# An antibody Fv against the Rickettsia HigA antidote protein

A helical tryptophan stood out at this site on the Rickettsia HigA-family addiction module antidote protein, with loops from both antibody chains gathered around it. All structures and outcomes here were computed, so experiments might show different effects on binding.

Target sequence: MEPMGISQSKLARDIDVPVTRINNIIKHHRSISPDTALRLGKYFNINPRWWMNMQNQYDLELAEDEGWKITEDRIRTFSMAS

Starting Fv: VH: QVQLQESGPGLVKPSETLSLTCTVSGFLSGNSLYHWVRQAPGKGLEWLGVIFAGGVTYYNTPFTSRLTISVDTSKNQFSLKLSSVTAADTAVYYCARSEGEPLGHWGQGTLVTVSS VL: EIVLTQSPDFQSVTPKEKVTITCRASQSIGSYLHWYQQKPDQSPKLLIKHASTLVSGIPSRFSGSGSGTDFTLTINSLEAEDAATYYCQQAYELPLTFGQGTKLEIK

Structure prediction before any mutation:
């Protein structure tokens, strides 16, 4: 996640967090915490849930890309009718 | 005033990739989000996904395996690629920009027909 | 995914009368609901943001109300130019979803 037209230092300053938090999210793919989601939500004037939604989709897609297709075949589906 | 304009082929063959570009007047703002929405003929609006100017995306669930949204800041453009299209993907495609949550700025729309 | 159900699907209305359109959400979405107007062969146009805030440049005959699950768009004294399809859209969470639309025609 890299804001276009906004430096990491400016973003960190504007949402009142250490610049290392922004750097870790952008460059090291650290999860967005609920606290960070709230701050980003206020800054961009959006529901902070959107940030958590984006994180969830990213995490699930990453897990799927990292080998779920192989693992999936070994997992049984729960059945209420059985 | 922000103006958005969709461009790309109006006819795409089944199984191929639909590719559209939205050109934004001025520059892509870091404080804005950029969306794609489509509308099948005579049907309602369907939200496809969003890209934040920093490249963060979210794709609507039915499209997560087929949809790619990207941004080119040097050209003030963001783009849509939808792979493996079928007749069900025939629609008017709109690009839109939001400052915050509401979609306040829309392109004029471009019809893409998927025909065998 | 949050489903928005609009009512009615279609309404034919006499000019100068009051029109009410409803939108019901499948779960509470606070006030994270927006209303759009779409005239034939045009792109959608934002009317009301956050349930009740009128967008600049939109005529004051349009108003919105509601929170939680039940929302209403009201047009006081309908004018001929208001013939259009109206959509509600939730912004509580991603994916964003729209209601199925309400088409208004003028008698």
């Amino acid at each position: 996640m890299e804001p276009m037209g906004i430096s990491q230092s400016k973003l960190a300053r504007d949402i009142d967090v250490p610049v290392t938090r922004i750097n870790n999210i952008i460059k090291h793919h650290r999860s967005i915490s609920p606290d960070t989601a709230l701050r980003l939500g206020k800054y961009f004037n959006i529901n902070p849930r959107w940030w958590m939604n984006m994180q969830n989709q990213y995490d699930l897609e990453l897990a799927e890309d990292e080998g779920w297709k192989i693992t999936e075949d070994r997992i049984r589906t729960f059945s209420m009718a059985s | 005033q922000v103006q958005l304009q969709e461009s790309g082929p109006g006819l795409v063959k089944p199984s191929e990739t639909l590719s559209l570009t939205c050109t934004v007047s001025g520059f892509l703002s870091g404080n804005s989000l950029y969306h794609w929405v489509r509308q099948a003929p005579g049907k309602g609006l369907e939200w496809l996904g969003v890209i934040f100017a920093g490249g963060v995306t979210y794709y609507n669930t039915p499209f997560t395996s087929r949809l790619t949204i990207s941004v080119d800041t040097s050209k003030n453009q963001f783009s849509l690629k939808l792979s493996s299209v079928t007749a069900a993907d025939t629609a008017v495609y709109y690009c839109a920009r939001s400052e915050g949550e509401p979609l306040g700025h829309w392109g004029q729309g471009t019809l893409v027909t998927v025909s065998s | 995914e949050i489903v928005l159900t609009q009512s009615p699907d279609f309404q034919s209305v006499t000019p100068k009368e009051k029109v009410t359109i409803t939108c019901r959400a499948s779960q509470s979405i606070g006030s994270y609901l927006h209303w759009y107007q779409q005239k034939p062969d045009q792109s959608p146009k934002l009317l009301i943001k956050h349930a009740s805030t009128l967008v600049s440049g939109i005529p004051s005959r349009f108003s919105g109300s509601g929170s939680g699950t039940d929302f209403t768009l009201t047009i006081n004294s309908l004018e001929a130019e208001d013939a259009a399809t109206y959509y509600c859209q939730q912004a509580y969470e991603l994916p964003l979803t729209f209601g199925q639309g309400t088409k208004l025609e003028i008698k």

Numbering is sequential along each chain. Antibody residues are marked heavy or light, and unmarked residues belong to the target. That tryptophan, Trp50, touched heavy Leu33, His35 and Glu101 and light Leu94 and Leu96. Each trial was built on and compared with the template, meaning the best design so far.

## The loops around Trp50

Trial 1 combined heavy Leu33→Ile + heavy Phe52→Tyr + light Tyr32→Phe. The leucine had rested on Trp50, the phenylalanine on Phe44 and Trp51, and the tyrosine on Asn47. Carrying these mutations, the Fv was predicted to bind far more weakly than the template. No reliable pose emerged. Branching or a new hydroxyl may have disturbed the aromatic packing, but no single mutation could be blamed.

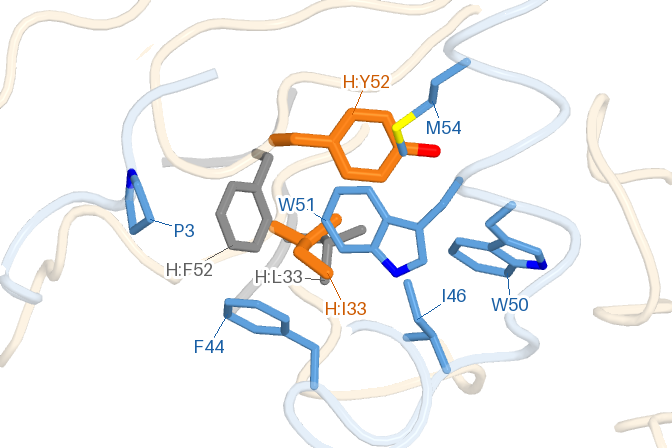
Heavy Phe52→Tyr + heavy Leu33→Ile are overlaid on the template's pose, with old side chains gray, new ones orange and target residues, including Phe44, Trp50 and Trp51, blue. Throughout, dashed lines are the polar contacts of just the one model drawn; the text goes by what most predictions agree on, which may be fewer bonds.

Trial 2 made heavy Leu33→Phe + heavy Tyr58→Gln + light Tyr32→Phe. Besides revisiting the Trp50 and Asn47 contacts, it replaced a ring lying on Asn53, Met54 and Gln57. Compared with the template, the set was predicted to reduce affinity. The variant could not be placed with confidence, leaving the cause unresolved.

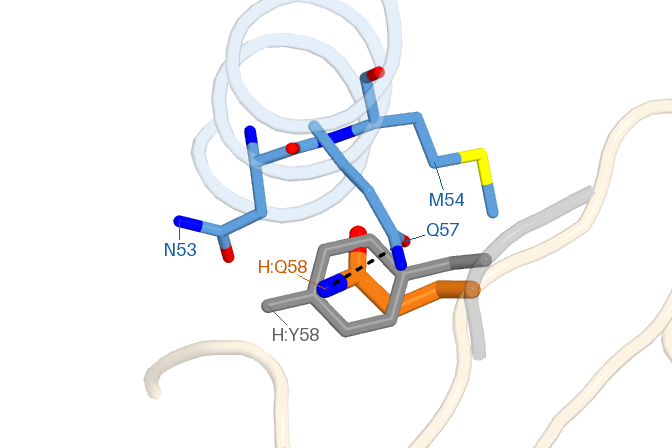
Heavy Tyr58→Gln is shown with Asn53, Met54 and Gln57.

In trial 3, heavy Glu101→Asn replaced a side chain that touched Ile46, Asn47 and Trp50 and hydrogen-bonded to the Asn47 backbone. The modelled complex was about as tight as the template's. Asparagine only grazed Asn47 and Trp50, but heavy Leu33 and Phe52 reached Ile46 and the light Ala91 backbone bonded to Asn47, perhaps compensating. The starting Fv remained the template.

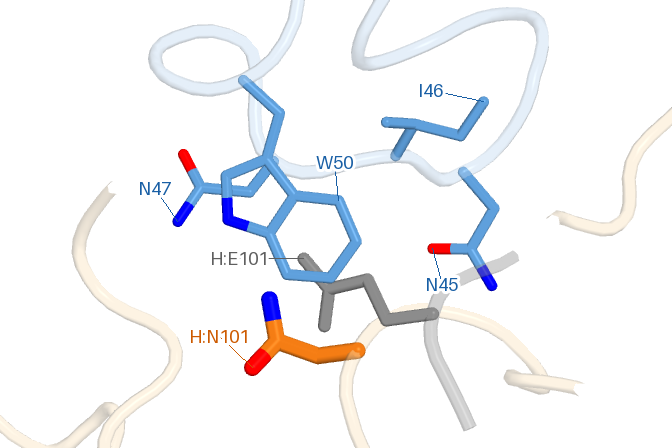
Heavy Glu101→Asn is shown with Ile46, Asn47 and Trp50.

## Heavy CDRs 1 and 2 near Met4

Trial 4, heavy Gly54→Ile, added a side chain where glycine had only brushed Met1 and Met4. Predicted affinity increased greatly, and this variant became the template. The isoleucine packed against Ile26, while heavy Leu33 gained Ile46. It probably buried hydrophobic surface that glycine could not reach.

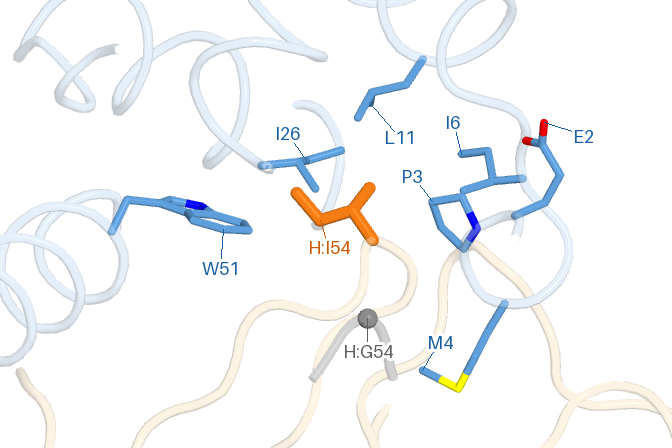
Heavy Gly54→Ile is shown with Met4, Ile26 and Trp51.

Trial 5 tested heavy Gly30→Tyr, where glycine had formed a main-chain hydrogen bond with Met4. The mutation was computed to be binding-neutral. The ring met Ile6 and heavy Phe27 reached Pro3, possibly just offsetting the loss of that bond.

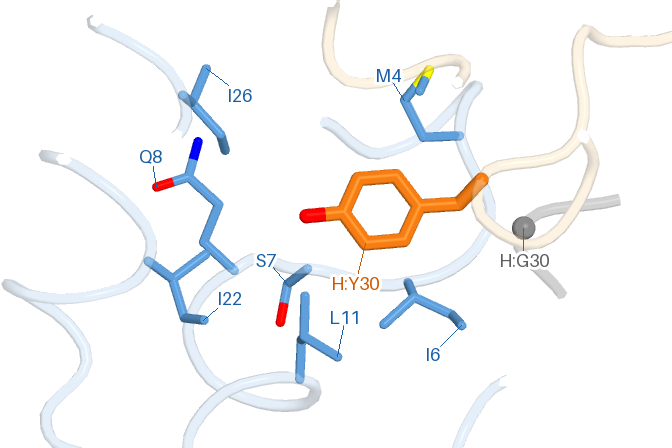
Heavy Gly30→Tyr is shown with Met4 and Ile6.

Trial 6 changed the same partner of Met4 by heavy Gly30→Ile. This substitution was neutral for predicted affinity, so glycine stayed. Isoleucine leaned on Ser7, while heavy Ala53 and Thr73 lost Met4, apparently another even trade.

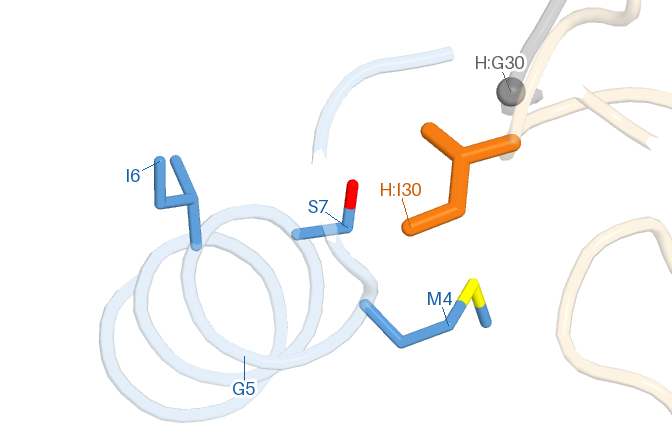
Heavy Gly30→Ile is shown with Met4, Ile6 and Ser7.

## The CDR3 loops and their neighbours

In trial 7, light Leu94→Ile altered a residue lying against Trp50, Asn53 and Met54, its backbone bonded to Asn53. Carrying it, the Fv was essentially unchanged in modelled binding, and leucine was retained. Some heavy-chain contacts shifted, but isoleucine kept all the local ones, suggesting that either isomer fitted.

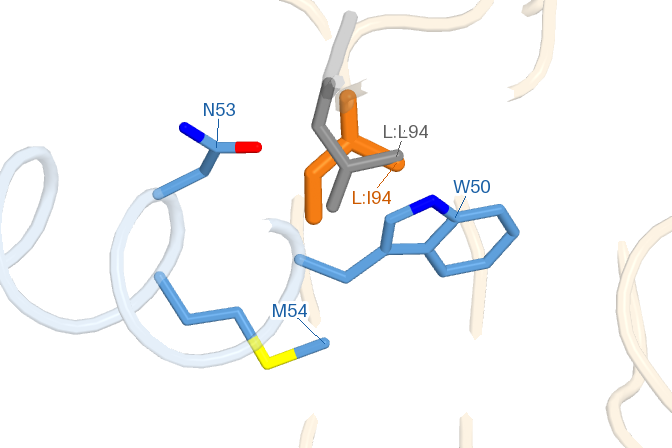
Light Leu94→Ile is shown with Trp50, Asn53 and Met54.

Trial 8 combined heavy Gly30→Arg + heavy Leu33→Ile + heavy Glu101→Arg. The glycine had bonded to Met4, the other two had touched Ile46 and Trp50, and the glutamate had also bonded to Asn47. Against the template, the set was predicted to reduce affinity sharply. There was no trustworthy pose. Long cationic side chains may have suited this surface poorly, though their effects could not be separated from the isoleucine's.

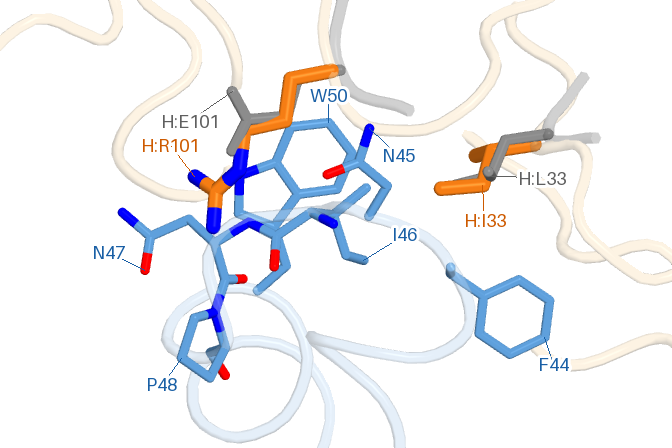
Heavy Glu101→Arg + heavy Leu33→Ile are overlaid on the template's pose near Ile46, Asn47 and Trp50.

Trial 9, heavy Glu101→Asp, shortened the acid that touched Ile46 and Trp50 and bonded to Asn47. The complex was predicted to be tighter, and aspartate entered the template. It kept only the Trp50 contact, while heavy Leu33 lost Ile46 and heavy His35 lost Trp50. The contacts therefore did not explain the gain, although a shorter side chain may cost less to immobilize.

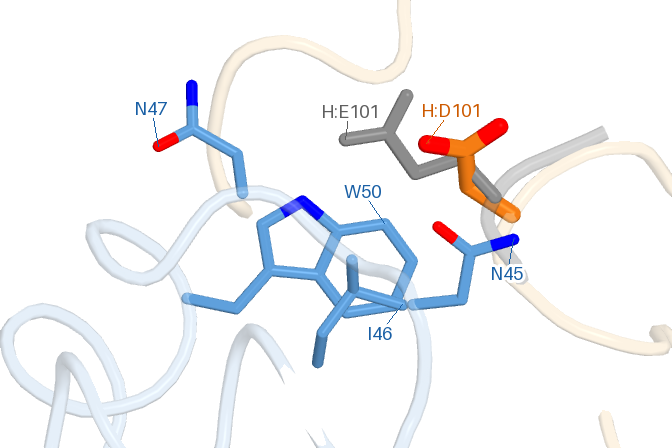
Heavy Glu101→Asp is shown with Ile46, Asn47 and Trp50.

## The heavy-chain face from Met4 to Gln57

Trial 10, heavy Ala53→Val, enlarged a residue resting on Met4. Computed affinity was maintained, and the template stood. Valine found no steady partner, suggesting that the alanine's contact had mattered little.

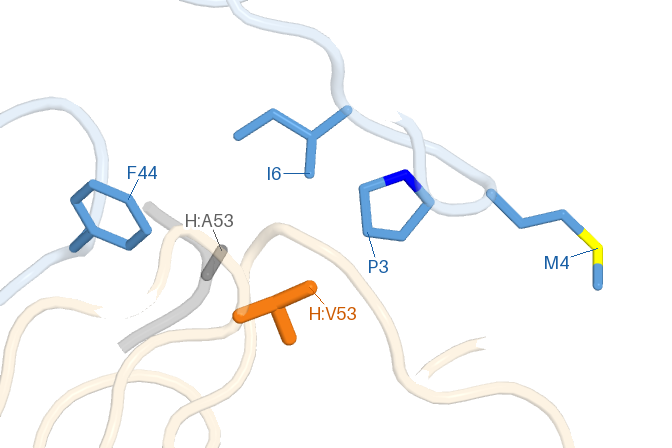
Heavy Ala53→Val is shown with Met4, Ile6 and Phe44.

Trial 11 made heavy Tyr59→Gln at a residue whose backbone bonded to Gln57. It was predicted to be binding-neutral and was not kept. The bond survived, presumably because it did not need the ring.

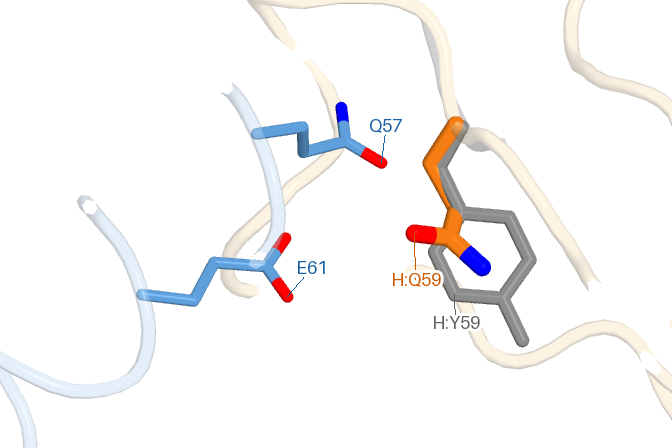
Heavy Tyr59→Gln is shown with Gln57 and Glu61.

Trial 12, heavy Leu33→Gln, put an amide in place of a hydrophobic partner of Trp50. The substitution left modelled affinity about the same, and leucine stayed. Glutamine merely skimmed Phe44 and Ile46, and light Leu94 lost Met54, but heavy His35 regained Trp50 and may have compensated.

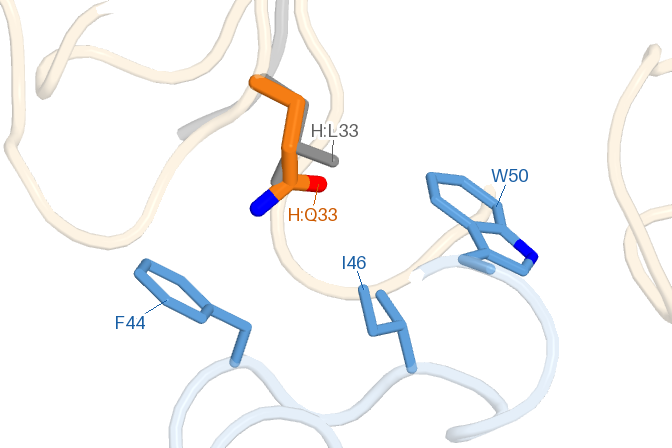
Heavy Leu33→Gln is shown with Phe44, Ile46 and Trp50.

Trial 13 combined heavy Asn31→Pro + heavy Phe52→Pro + heavy Ala53→Val. The asparagine had scarcely reached Phe44, the phenylalanine had covered Ile46, Trp51 and Met54, and the alanine had touched Met4. Carrying all three, the Fv improved in predicted binding and became the template.

Heavy Pro31 settled on Tyr43 and Phe44, heavy Pro52 kept Trp51 and Met54, and heavy Val53 met Met4 and Ile6. Heavy Val24, Leu28 and Leu33 gained target Met4, Pro3 and Phe44, respectively. Prolines restrain loops and stack well on aromatic rings, which may have helped. Since the valine alone had been neutral, the gain probably required at least one proline, but neither was tested separately.

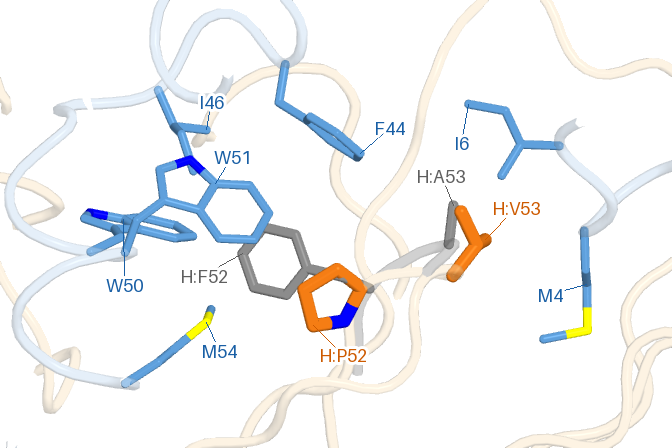
Heavy Phe52→Pro + heavy Ala53→Val are shown with Met4, Ile6, Trp51 and Met54.

## The target stretch from Phe44 to Trp50

Trial 14, heavy Ser32→Ala, removed a hydroxyl from a residue in glancing contact with Phe44. It was predicted to preserve the template's affinity and was not adopted. Alanine remained just as peripheral, which probably explained the tolerance. Elsewhere, heavy Thr73 gained Gly5 and heavy Val53 lost Ile6.

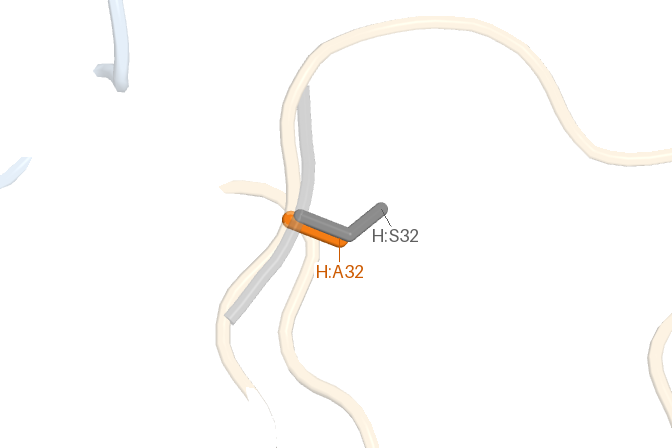
Heavy Ser32→Ala is shown with no target residue near enough to draw.

Trial 15, heavy Asp101→Asn, removed the charge from a residue lying against Trp50. The modelled complex was looser than the template's. Asparagine exchanged Trp50 for Ile46 and a main-chain bond with Asn45, while heavy Val53 lost Ile6. Because asparagine had earlier only matched glutamate, the position seemed to favor short length and negative charge together, although no salt bridge was seen.

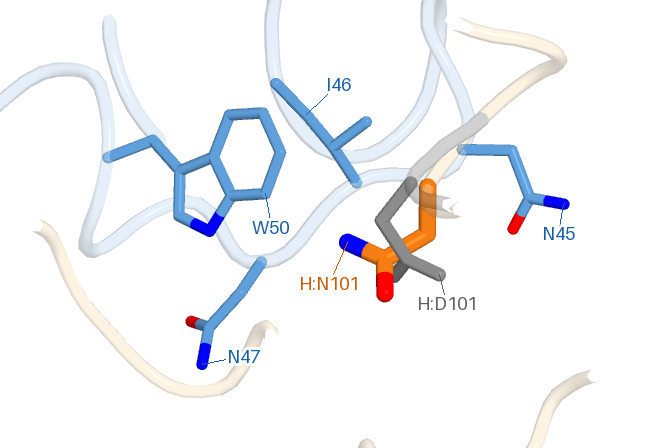
Heavy Asp101→Asn is shown with Asn45, Ile46 and Trp50.

## The whole interface

The best design came from trial 13 and was predicted to bind far better than the start, with a confidently modelled interface. Its mutations were all in the heavy chain: Asn31→Pro + Phe52→Pro + Ala53→Val + Gly54→Ile + Glu101→Asp.

Final Fv: VH: QVQLQESGPGLVKPSETLSLTCTVSGFLSGPSLYHWVRQAPGKGLEWLGVIPVIGVTYYNTPFTSRLTISVDTSKNQFSLKLSSVTAADTAVYYCARSEGDPLGHWGQGTLVTVSS VL: EIVLTQSPDFQSVTPKEKVTITCRASQSIGSYLHWYQQKPDQSPKLLIKHASTLVSGIPSRFSGSGSGTDFTLTINSLEAEDAATYYCQQAYELPLTFGQGTKLEIK

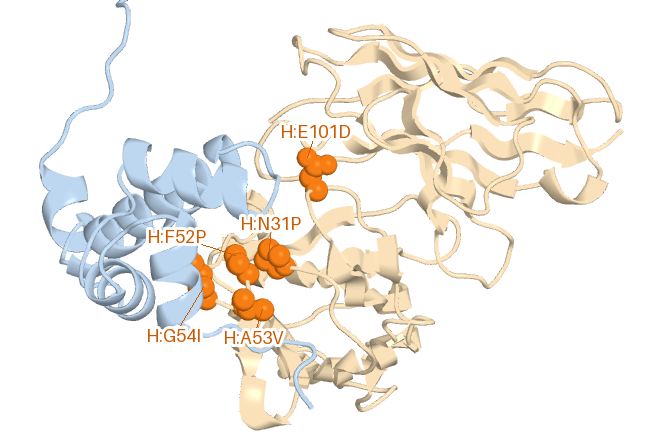
The final complex shows the target in pale blue, the Fv in pale orange and the side chains changed from the start as orange spheres.

The predictions favored a binder that enclosed Trp50 with heavy Leu33, His35 and Asp101 and aliphatic residues at light 94 and 96. Flanking that core, heavy Tyr58 lay along Asn53, Met54 and Gln57, light Tyr92 bonded to Asn47 and Arg49, and heavy CDR1 and framework residues gathered around Pro3 and Met4.

The clearest preferences were a hydrophobic side chain at heavy 54 to reach Ile26, a short acid at heavy 101 and, as a set, prolines at heavy 31 and 52 with valine at heavy 53. Single changes at heavy 30, 32, 33 and 59 made little difference. The predictions argued against neutralizing heavy Asp101 and against the combinations containing tyrosine at heavy 52, glutamine at heavy 58 or arginines at heavy 30 and 101, although each of those sets also altered heavy Leu33 and none revealed a single culprit.